# A nanobody against elongation factor 1-beta

## The starting interface

The starting design was a nanobody that sat against the strands of elongation factor 1-beta from the TACK group of archaea. All structures and binding effects here were computed, not measured.

Target sequence: MARVAVLLTVIPSSIDVNLSELLRGIERALPADFKVLSSGEEPLAFGIKALKILVSMPEDYEGGTDALEEAVRSVQGVEDVQVEAVTRLSG

Starting nanobody: QVQLQESGGGLVQPGGSLRLSCAASGFTFSDAFMNWVRQAPEKGLEWVSAISDSGAYTYYKDSVKGRFTVSRDNAKNTLYLQMNSLKPEDAAQYYCAKDSGDYHDLFAYRGQGTQVTVSS

Folding the sequences together gives this model.
């Protein structure tokens, strides 16, 4: 089964959000076939940092990235999520 | 070597439509995961859409869903982006990009771009 990697920017709801805990919450909320491959932080503005995550999911998942976006948005501490890229996982 | 040439940009009014084309050579197009990206003045490169090698699966940035349609013709080595209901915020230089296989530099292989201007 072919898989894609989705690069996401996750915007926390406040400067007080612990990004390590946010990542763990996201991992728990993901559908079973989805997996966080890597993560990092990116400065946004005024001391706020975004969480950058790379998530693998099946290429043929119904609705494209909609379920991934909804799952991430459901996590406490997430203000917004943006898809920054979708690429094939093959090498 | 990878060569990509975008065309079809132009000036349109808000609500108008444009169809972009991307001619590809120097690689096996039918094996490549392809993307459209764009760059507005004084902004970074923004991913717009992706399409699987066969064209069976398509992906869109939320802001363009329902308005843009990516497609490909593997017999002609050509990638397309149909843009409907264009808004001023869609104005940008548009590039097609071959998936590099390196998620740290996904859009390294892109053409010179084609300009889309939306007058409002």
């Amino acid at each position: 089964m072919a898989r894609v990697a989705v690069l996401l920017t996750v915007i926390p709801s406040s400067i007080d959000v612990n990004l390590s805990e946010l990542l763990r919450g996201i991992e728990r909320a993901l559908p079973a076939d989805f997996k966080v491959l890597s993560s990092g932080e990116e400065p946004l503005a005024f001391g706020i940092k975004a969480l950058k995550i790379l998530v693998s999911m099946p290429e043929d998942y119904e609705g494209g990235t909609d379920a991934l976006e909804e799952a991430v948005r459901s996590v406490q501490g997430v203000e917004d999520v943006q898809v920054e890229a979708v690429t094939r996982l093959s090498g | 070597q990878v060569q990509l040439q975008e065309s079809g940009g132009g000036l349109v009014q808000p609500g108008g439509s444009l169809r972009l084309s991307c001619a590809a050579s120097g690689f096996t197009f039918s094996d490549a995961f392809m993307n459209w990206v764009r760059q507005a003045p004084e902004k970074g490169l923004e991913w717009v859409s992706a399409i699987s090698d066969s064209g069976a699966y398509t992906y869109y940035k939320d802001s363009v869903k329902g308005r843009f349609t990516v497609s490909r013709d593997n017999a002609k080595n050509t990638l397309y982006l149909q843009m409907n209901s264009l808004k001023p915020e869609d104005a940008a230089q548009y590039y097609c990009a071959k998936d590099s296989g390196d998620y740290h530099d996904l859009f390294a292989y892109r053409g010179q771009g084609t300009q889309v201007t939306v007058s409002s």

Numbering runs sequentially along each chain, without an antibody scheme.

The target strand around V83 to R88 ran through the interface. From the binder's framework, W47 lay along it, K61 formed a salt bridge with target E84, and K65 reached D66 and E69 on a target helix. Among the binding loops, F33 in CDR1 rested on the strands, D53 in CDR2 paired with target R88, and Y57 and Y59 met the target loop around E59. From CDR3, D99 and L106 touched target T87, while Y103 leaned on target L54.

## CDR2 and the target's E59 and R88

Round 1 tried S52K, and the predicted bond with the target was weaker than in the running best, then the starting design. The small CDR2 serine had only grazed target E59. A lysine might have paired with that acid, but the variant had no reliable pose, so the contacts left the loss unexplained.

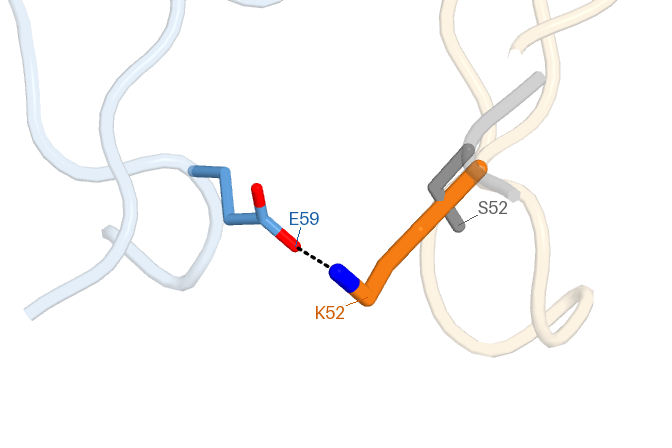
S52K near target E59, with the old side chain in gray, the new one in orange and target residues in blue. Here and below, any dashes link polar atoms that lie close in one sampled model; the description keeps to bonds found in a majority of the models.

Round 2 brought D53Y, classed by prediction as strongly affinity-reducing. Binder D53 had formed a salt bridge with target R88, which a neutral tyrosine could not reproduce. No dependable pose emerged, plausibly because the charge pair was gone or the ring did not fit.

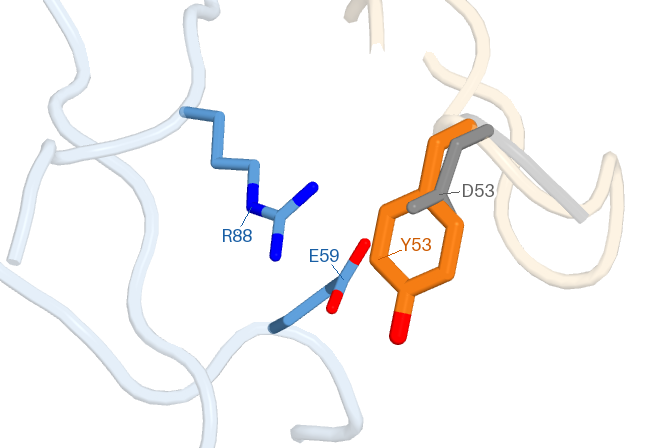
D53Y beside target E59 and R88.

Given D31E + Y59K in round 3, the binder was expected to bind far worse. Its D31 had hydrogen-bonded to target R88 through the backbone, while Y59 had bonded to the backbone of target E59 and rested on V86. The variant could not be placed with confidence, and this round alone could not divide the blame.

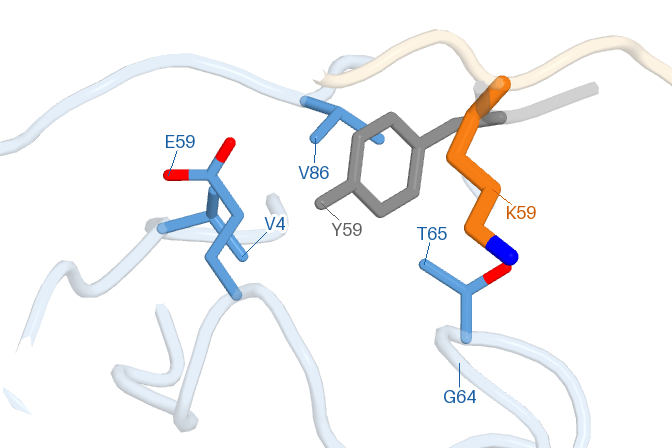
Y59K among target V4, E59, G64, T65 and V86.

Round 4 took Y59K alone, and there was reason to expect much weaker binding. This mutation was therefore enough to unsettle the pose. Tyrosine had offered both a hydrogen bond and a flat surface for target V86, and a flexible, charged lysine was probably a poor substitute for that combination.

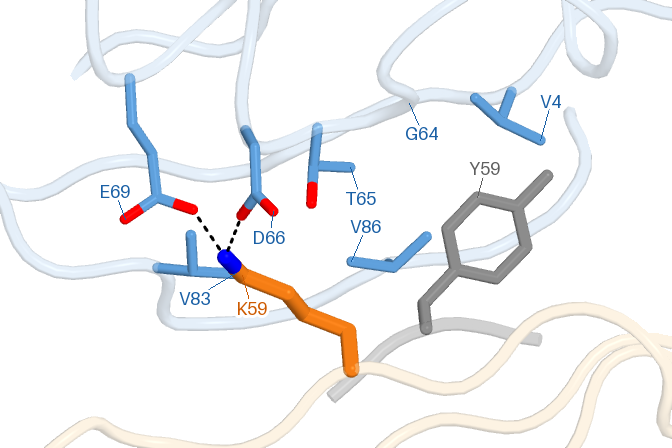
Y59K with target V4, D66, E69, V83 and V86.

## CDR1, CDR3 and the target's strands

In round 5, the modelled grip of the F33D + D99S variant loosened sharply. Binder F33 had packed against target V4, V86, T87 and R88, and binder D99 had hydrogen-bonded to T87. No clear pose remained. Either putting a charge in place of the ring or shortening the hydrogen-bonding side chain could have been responsible.

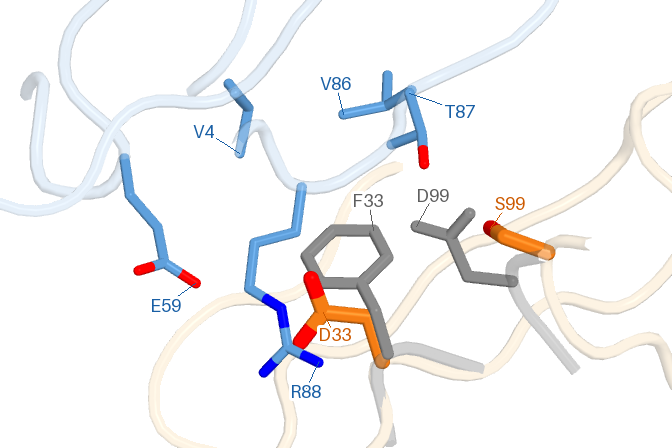
F33D + D99S laid onto the earlier pose, near target V4, V86, T87 and R88.

In the F33Q + Y59L variant of round 6, the computed bond was far weaker than in the running best. Both mutations removed aromatic rings that had touched target V86, and leucine also lacked tyrosine's hydroxyl. The placement became uncertain, perhaps through lost packing, though the two effects could not be separated.

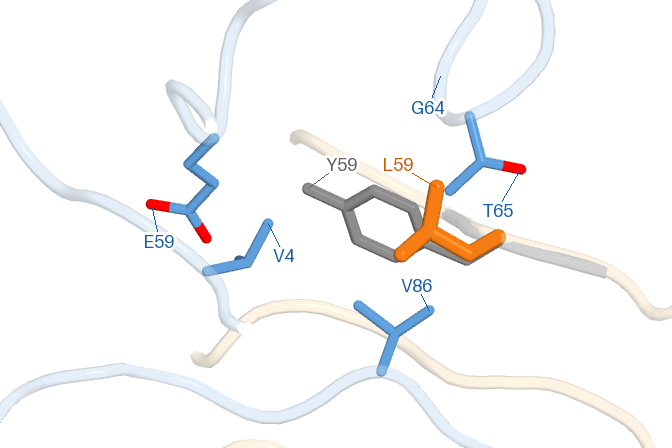
Y59L overlaid on the earlier pose, with target V4, E59, G64 and V86.

Round 7 tested F33L, and its predicted classification was affinity-reducing. Leucine kept the position hydrophobic, yet gave no trustworthy pose. That suggested the patch around target V4 and V86 needed more than a greasy side chain, probably the breadth and flatness of a ring.

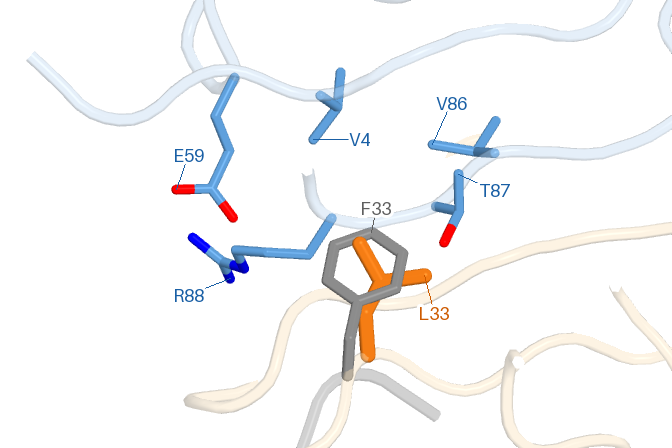
F33L facing target V4, V86, T87 and R88.

With F33E + L106H in round 8, the binder was predicted to bind much worse. Binder F33 and the CDR3 residue L106 had both rested against target T87. Swapping them for polar side chains presumably spoiled that packing, although there was no settled pose to show how.

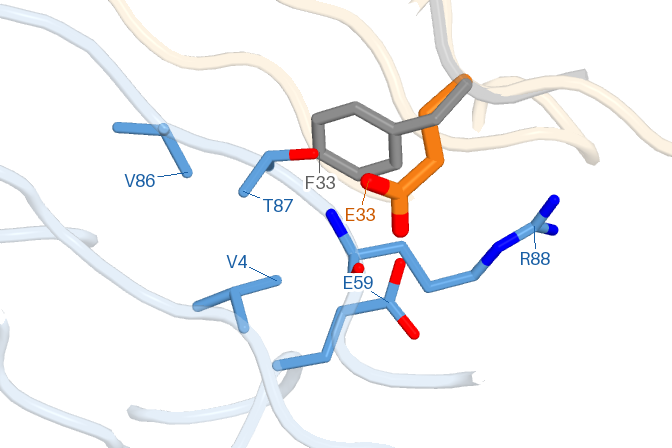
F33E laid onto the earlier pose, beside target V4, V86, T87 and R88.

Round 9 introduced D99Y, which gave reason to expect far weaker binding. The compact aspartate in CDR3 had hydrogen-bonded to target T87. A bulky tyrosine may have been unable to put a polar group in the same spot, and the variant found no convincing placement.

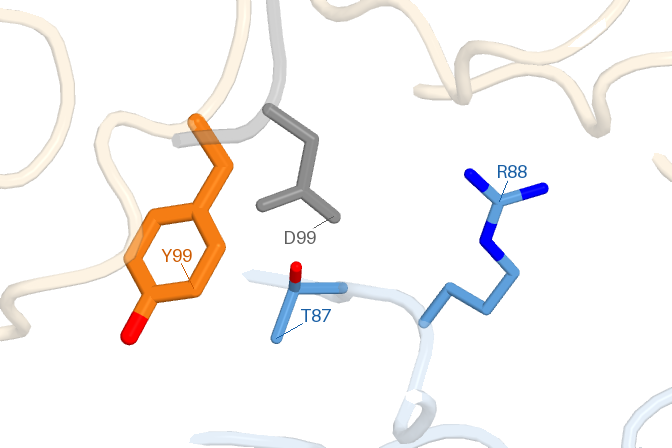
D99Y superimposed on the earlier pose, with target T87 and R88.

Round 10 took F33E by itself, and the predicted grip loosened greatly. The pose became unreliable even with binder L106 intact. Although positive target R88 lay close by, any attraction to it apparently could not repay losing the ring and setting a charge beside the target's valines.

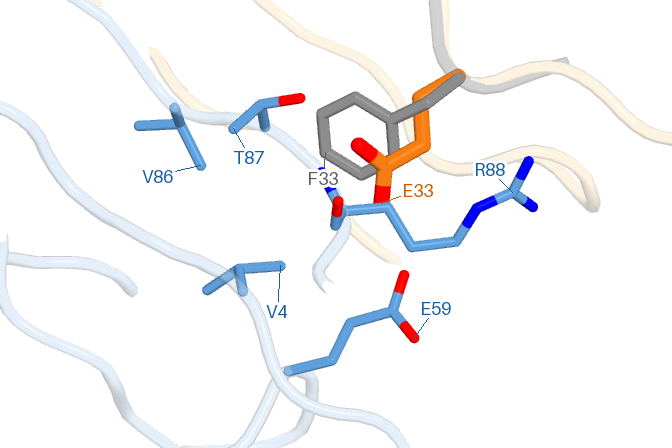
F33E on the earlier design's pose, among target V4, E59, V86 and R88.

## The loops around target R88

In the G101E + D105S variant of round 11, the predicted bond was far stronger than in the running best. Binder G101 had merely brushed G91, the target's last residue. The new glutamate lay against target R88 and S90 and formed a salt bridge with R88, giving the arginine another acidic partner alongside binder D53.

Binder position 105 made no steady contact before or after. The contacts thus pointed to E101, though neither mutation was tried alone. Both were carried forward in the new running best.

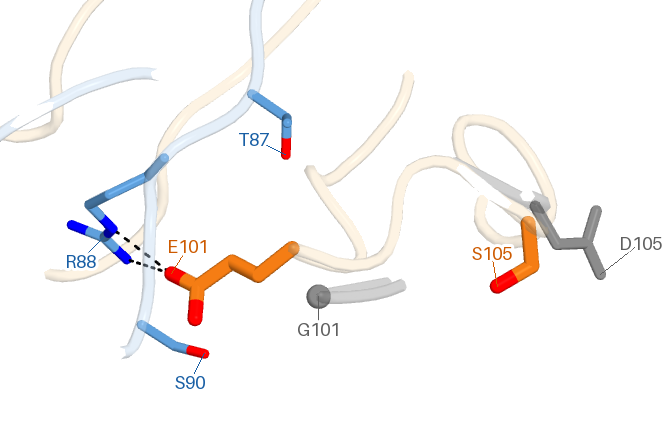
G101E + D105S with target T87, R88 and S90.

Round 12 added D53Y + Y57N, computed to be strongly affinity-reducing. In CDR2, this removed the acid paired with target R88 and the ring lying on target E59 and D60. No firm pose resulted. Since D53Y had already been costly alone, binder E101 perhaps could not stand in for D53.

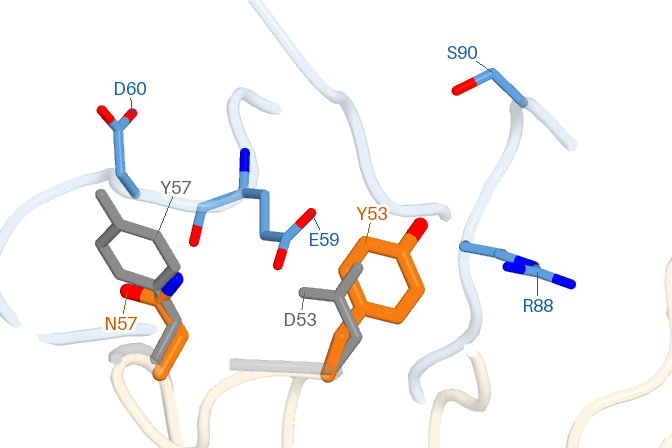
D53Y + Y57N near target E59, D60, R88 and S90.

Given D99L + E101Y in round 13, the binder was expected to bind far worse. In the running best, D99 touched target T87 and hydrogen-bonded both to it and to the backbone of R88, while E101 paired with R88's charge. Removing both acids likely dismantled that network, and the variant's position was left in doubt.

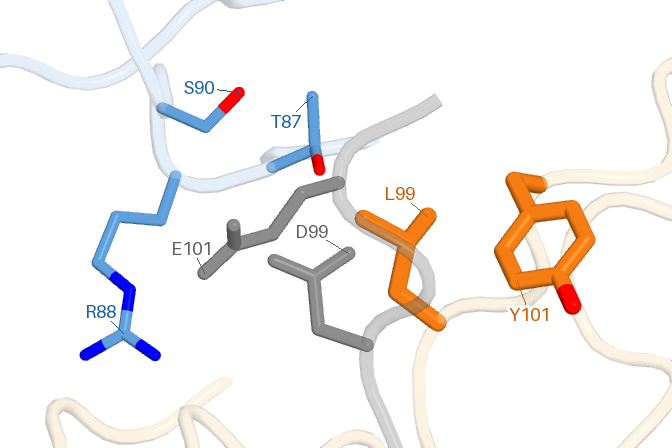
D99L + E101Y laid onto the earlier pose, with target T87, R88 and S90.

Round 14 isolated D99L, and there was reason to expect much weaker binding. Leucine, branched like aspartate, had no side-chain oxygens to offer target T87 or the R88 backbone, and no secure pose appeared. Together with D99Y, this suggested a need for a short hydrogen-bond acceptor here.

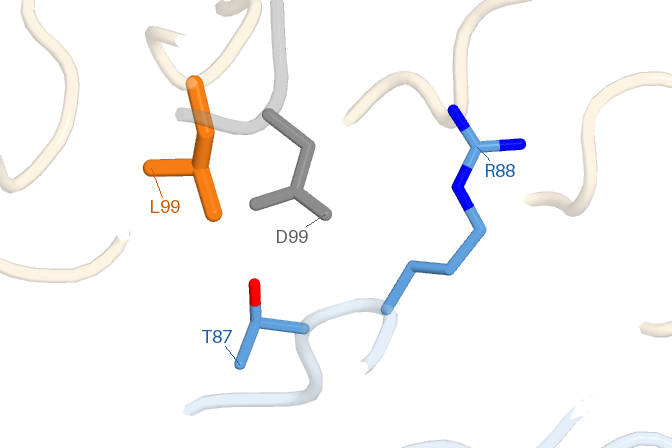
D99L overlaid on the earlier pose, beside target T87 and R88.

In round 15, the modelled grip of the D31N + E101G variant loosened. Binder N31 kept the backbone hydrogen bond to target R88, but G101 only skimmed target T87 and R88, and its salt bridge was gone. With binder S105 still present, this supported a role for E101, although losing the charge at position 31 might also have mattered.

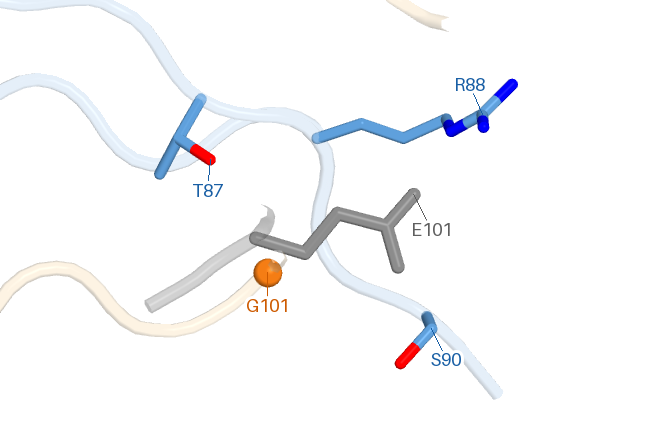
E101G next to target T87, R88 and S90.

## Between the target's strands and its E59 loop

In the F33N variant of round 16, the computed bond was far weaker than in the running best. Asparagine was probably too small and polar to cover target V4 and V86 as the ring had, and it yielded no reliable pose. Charge alone therefore seemed unlikely to explain the earlier losses here.

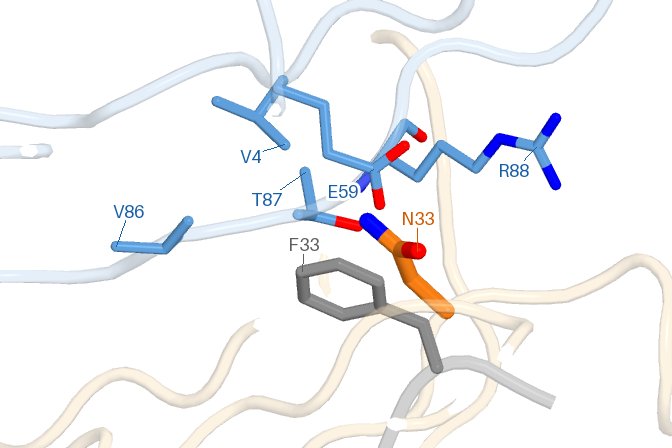
F33N facing target V4, E59, V86 and R88.

Round 17 returned to D31E + Y59K, now on the current running best, and the prediction classed it as strongly affinity-reducing. Binder D31's backbone bond to target R88 and Y59's contacts with target E59 and V86 again gave way to an uncertain placement. The altered CDR3 apparently could not compensate.

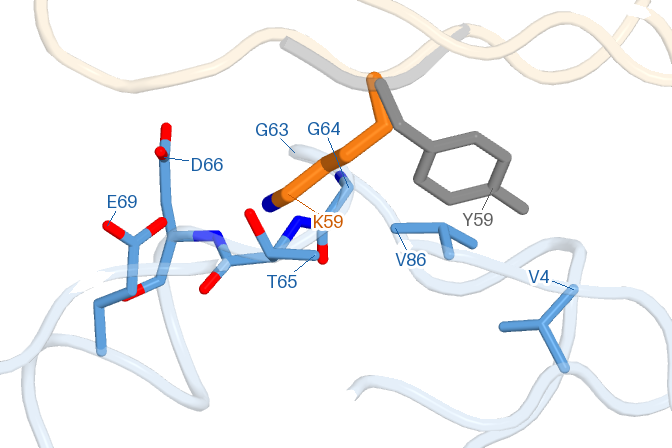
Y59K laid onto the earlier pose, near target V4, G64, D66, E69 and V86.

Given F33Y in round 18, the binder was predicted to bind far better, and this variant became the running best. The ring still packed against target V4 and R88, though no longer against V86 and T87, and the residue gained a hydrogen bond to target E59. Keeping an aromatic face while adding a hydroxyl was the likely advantage.

Elsewhere, binder L106 came to rest on target A85. Binder D53 ended up near the like charge of target E59, a cost the design seemed able to bear.

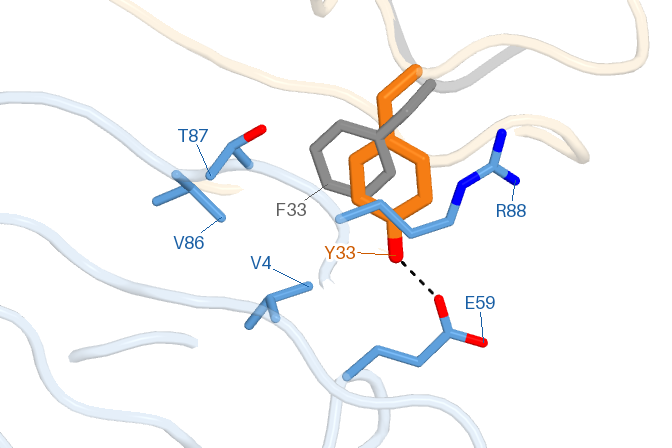
F33Y among target V4, E59, V86, T87 and R88.

## The interface as a whole

The best design overall carried F33Y + G101E + D105S. It had a confidently modelled interface and was predicted to bind far better than the start.

Final nanobody: QVQLQESGGGLVQPGGSLRLSCAASGFTFSDAYMNWVRQAPEKGLEWVSAISDSGAYTYYKDSVKGRFTVSRDNAKNTLYLQMNSLKPEDAAQYYCAKDSEDYHSLFAYRGQGTQVTVSS

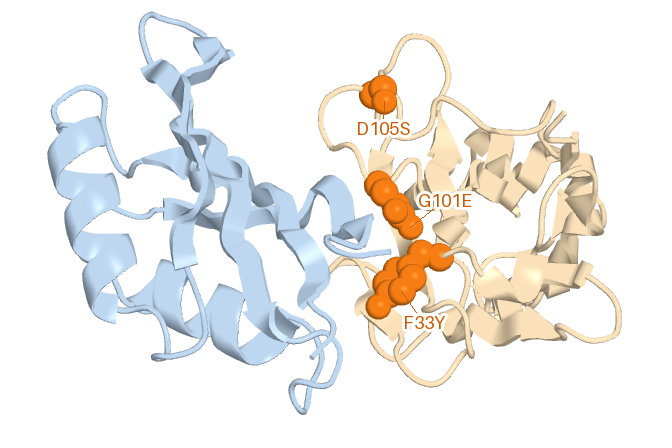
The final complex, with the target in pale blue, the binder in pale orange and the side chains of F33Y + G101E + D105S as orange spheres.

So what did this target want from a binder? The predictions favored an aromatic ring at binder position 33, best of all a tyrosine able to reach target E59, and another tyrosine at 59, spanning the target's E59 backbone and V86. They favored acids around target T87 and R88: binder D53 and E101 for salt bridges, and D99 for hydrogen bonds. Binder W47, K61, K65 and Y103 kept their contacts but were never varied, so their importance remained untested.

The predictions argued against non-aromatic residues at binder position 33, lysine at 52 or 59, and large neutral side chains in place of the acids at 53 and 99. Overall, they favored rings against the target's strands and well-placed negative charges around its R88.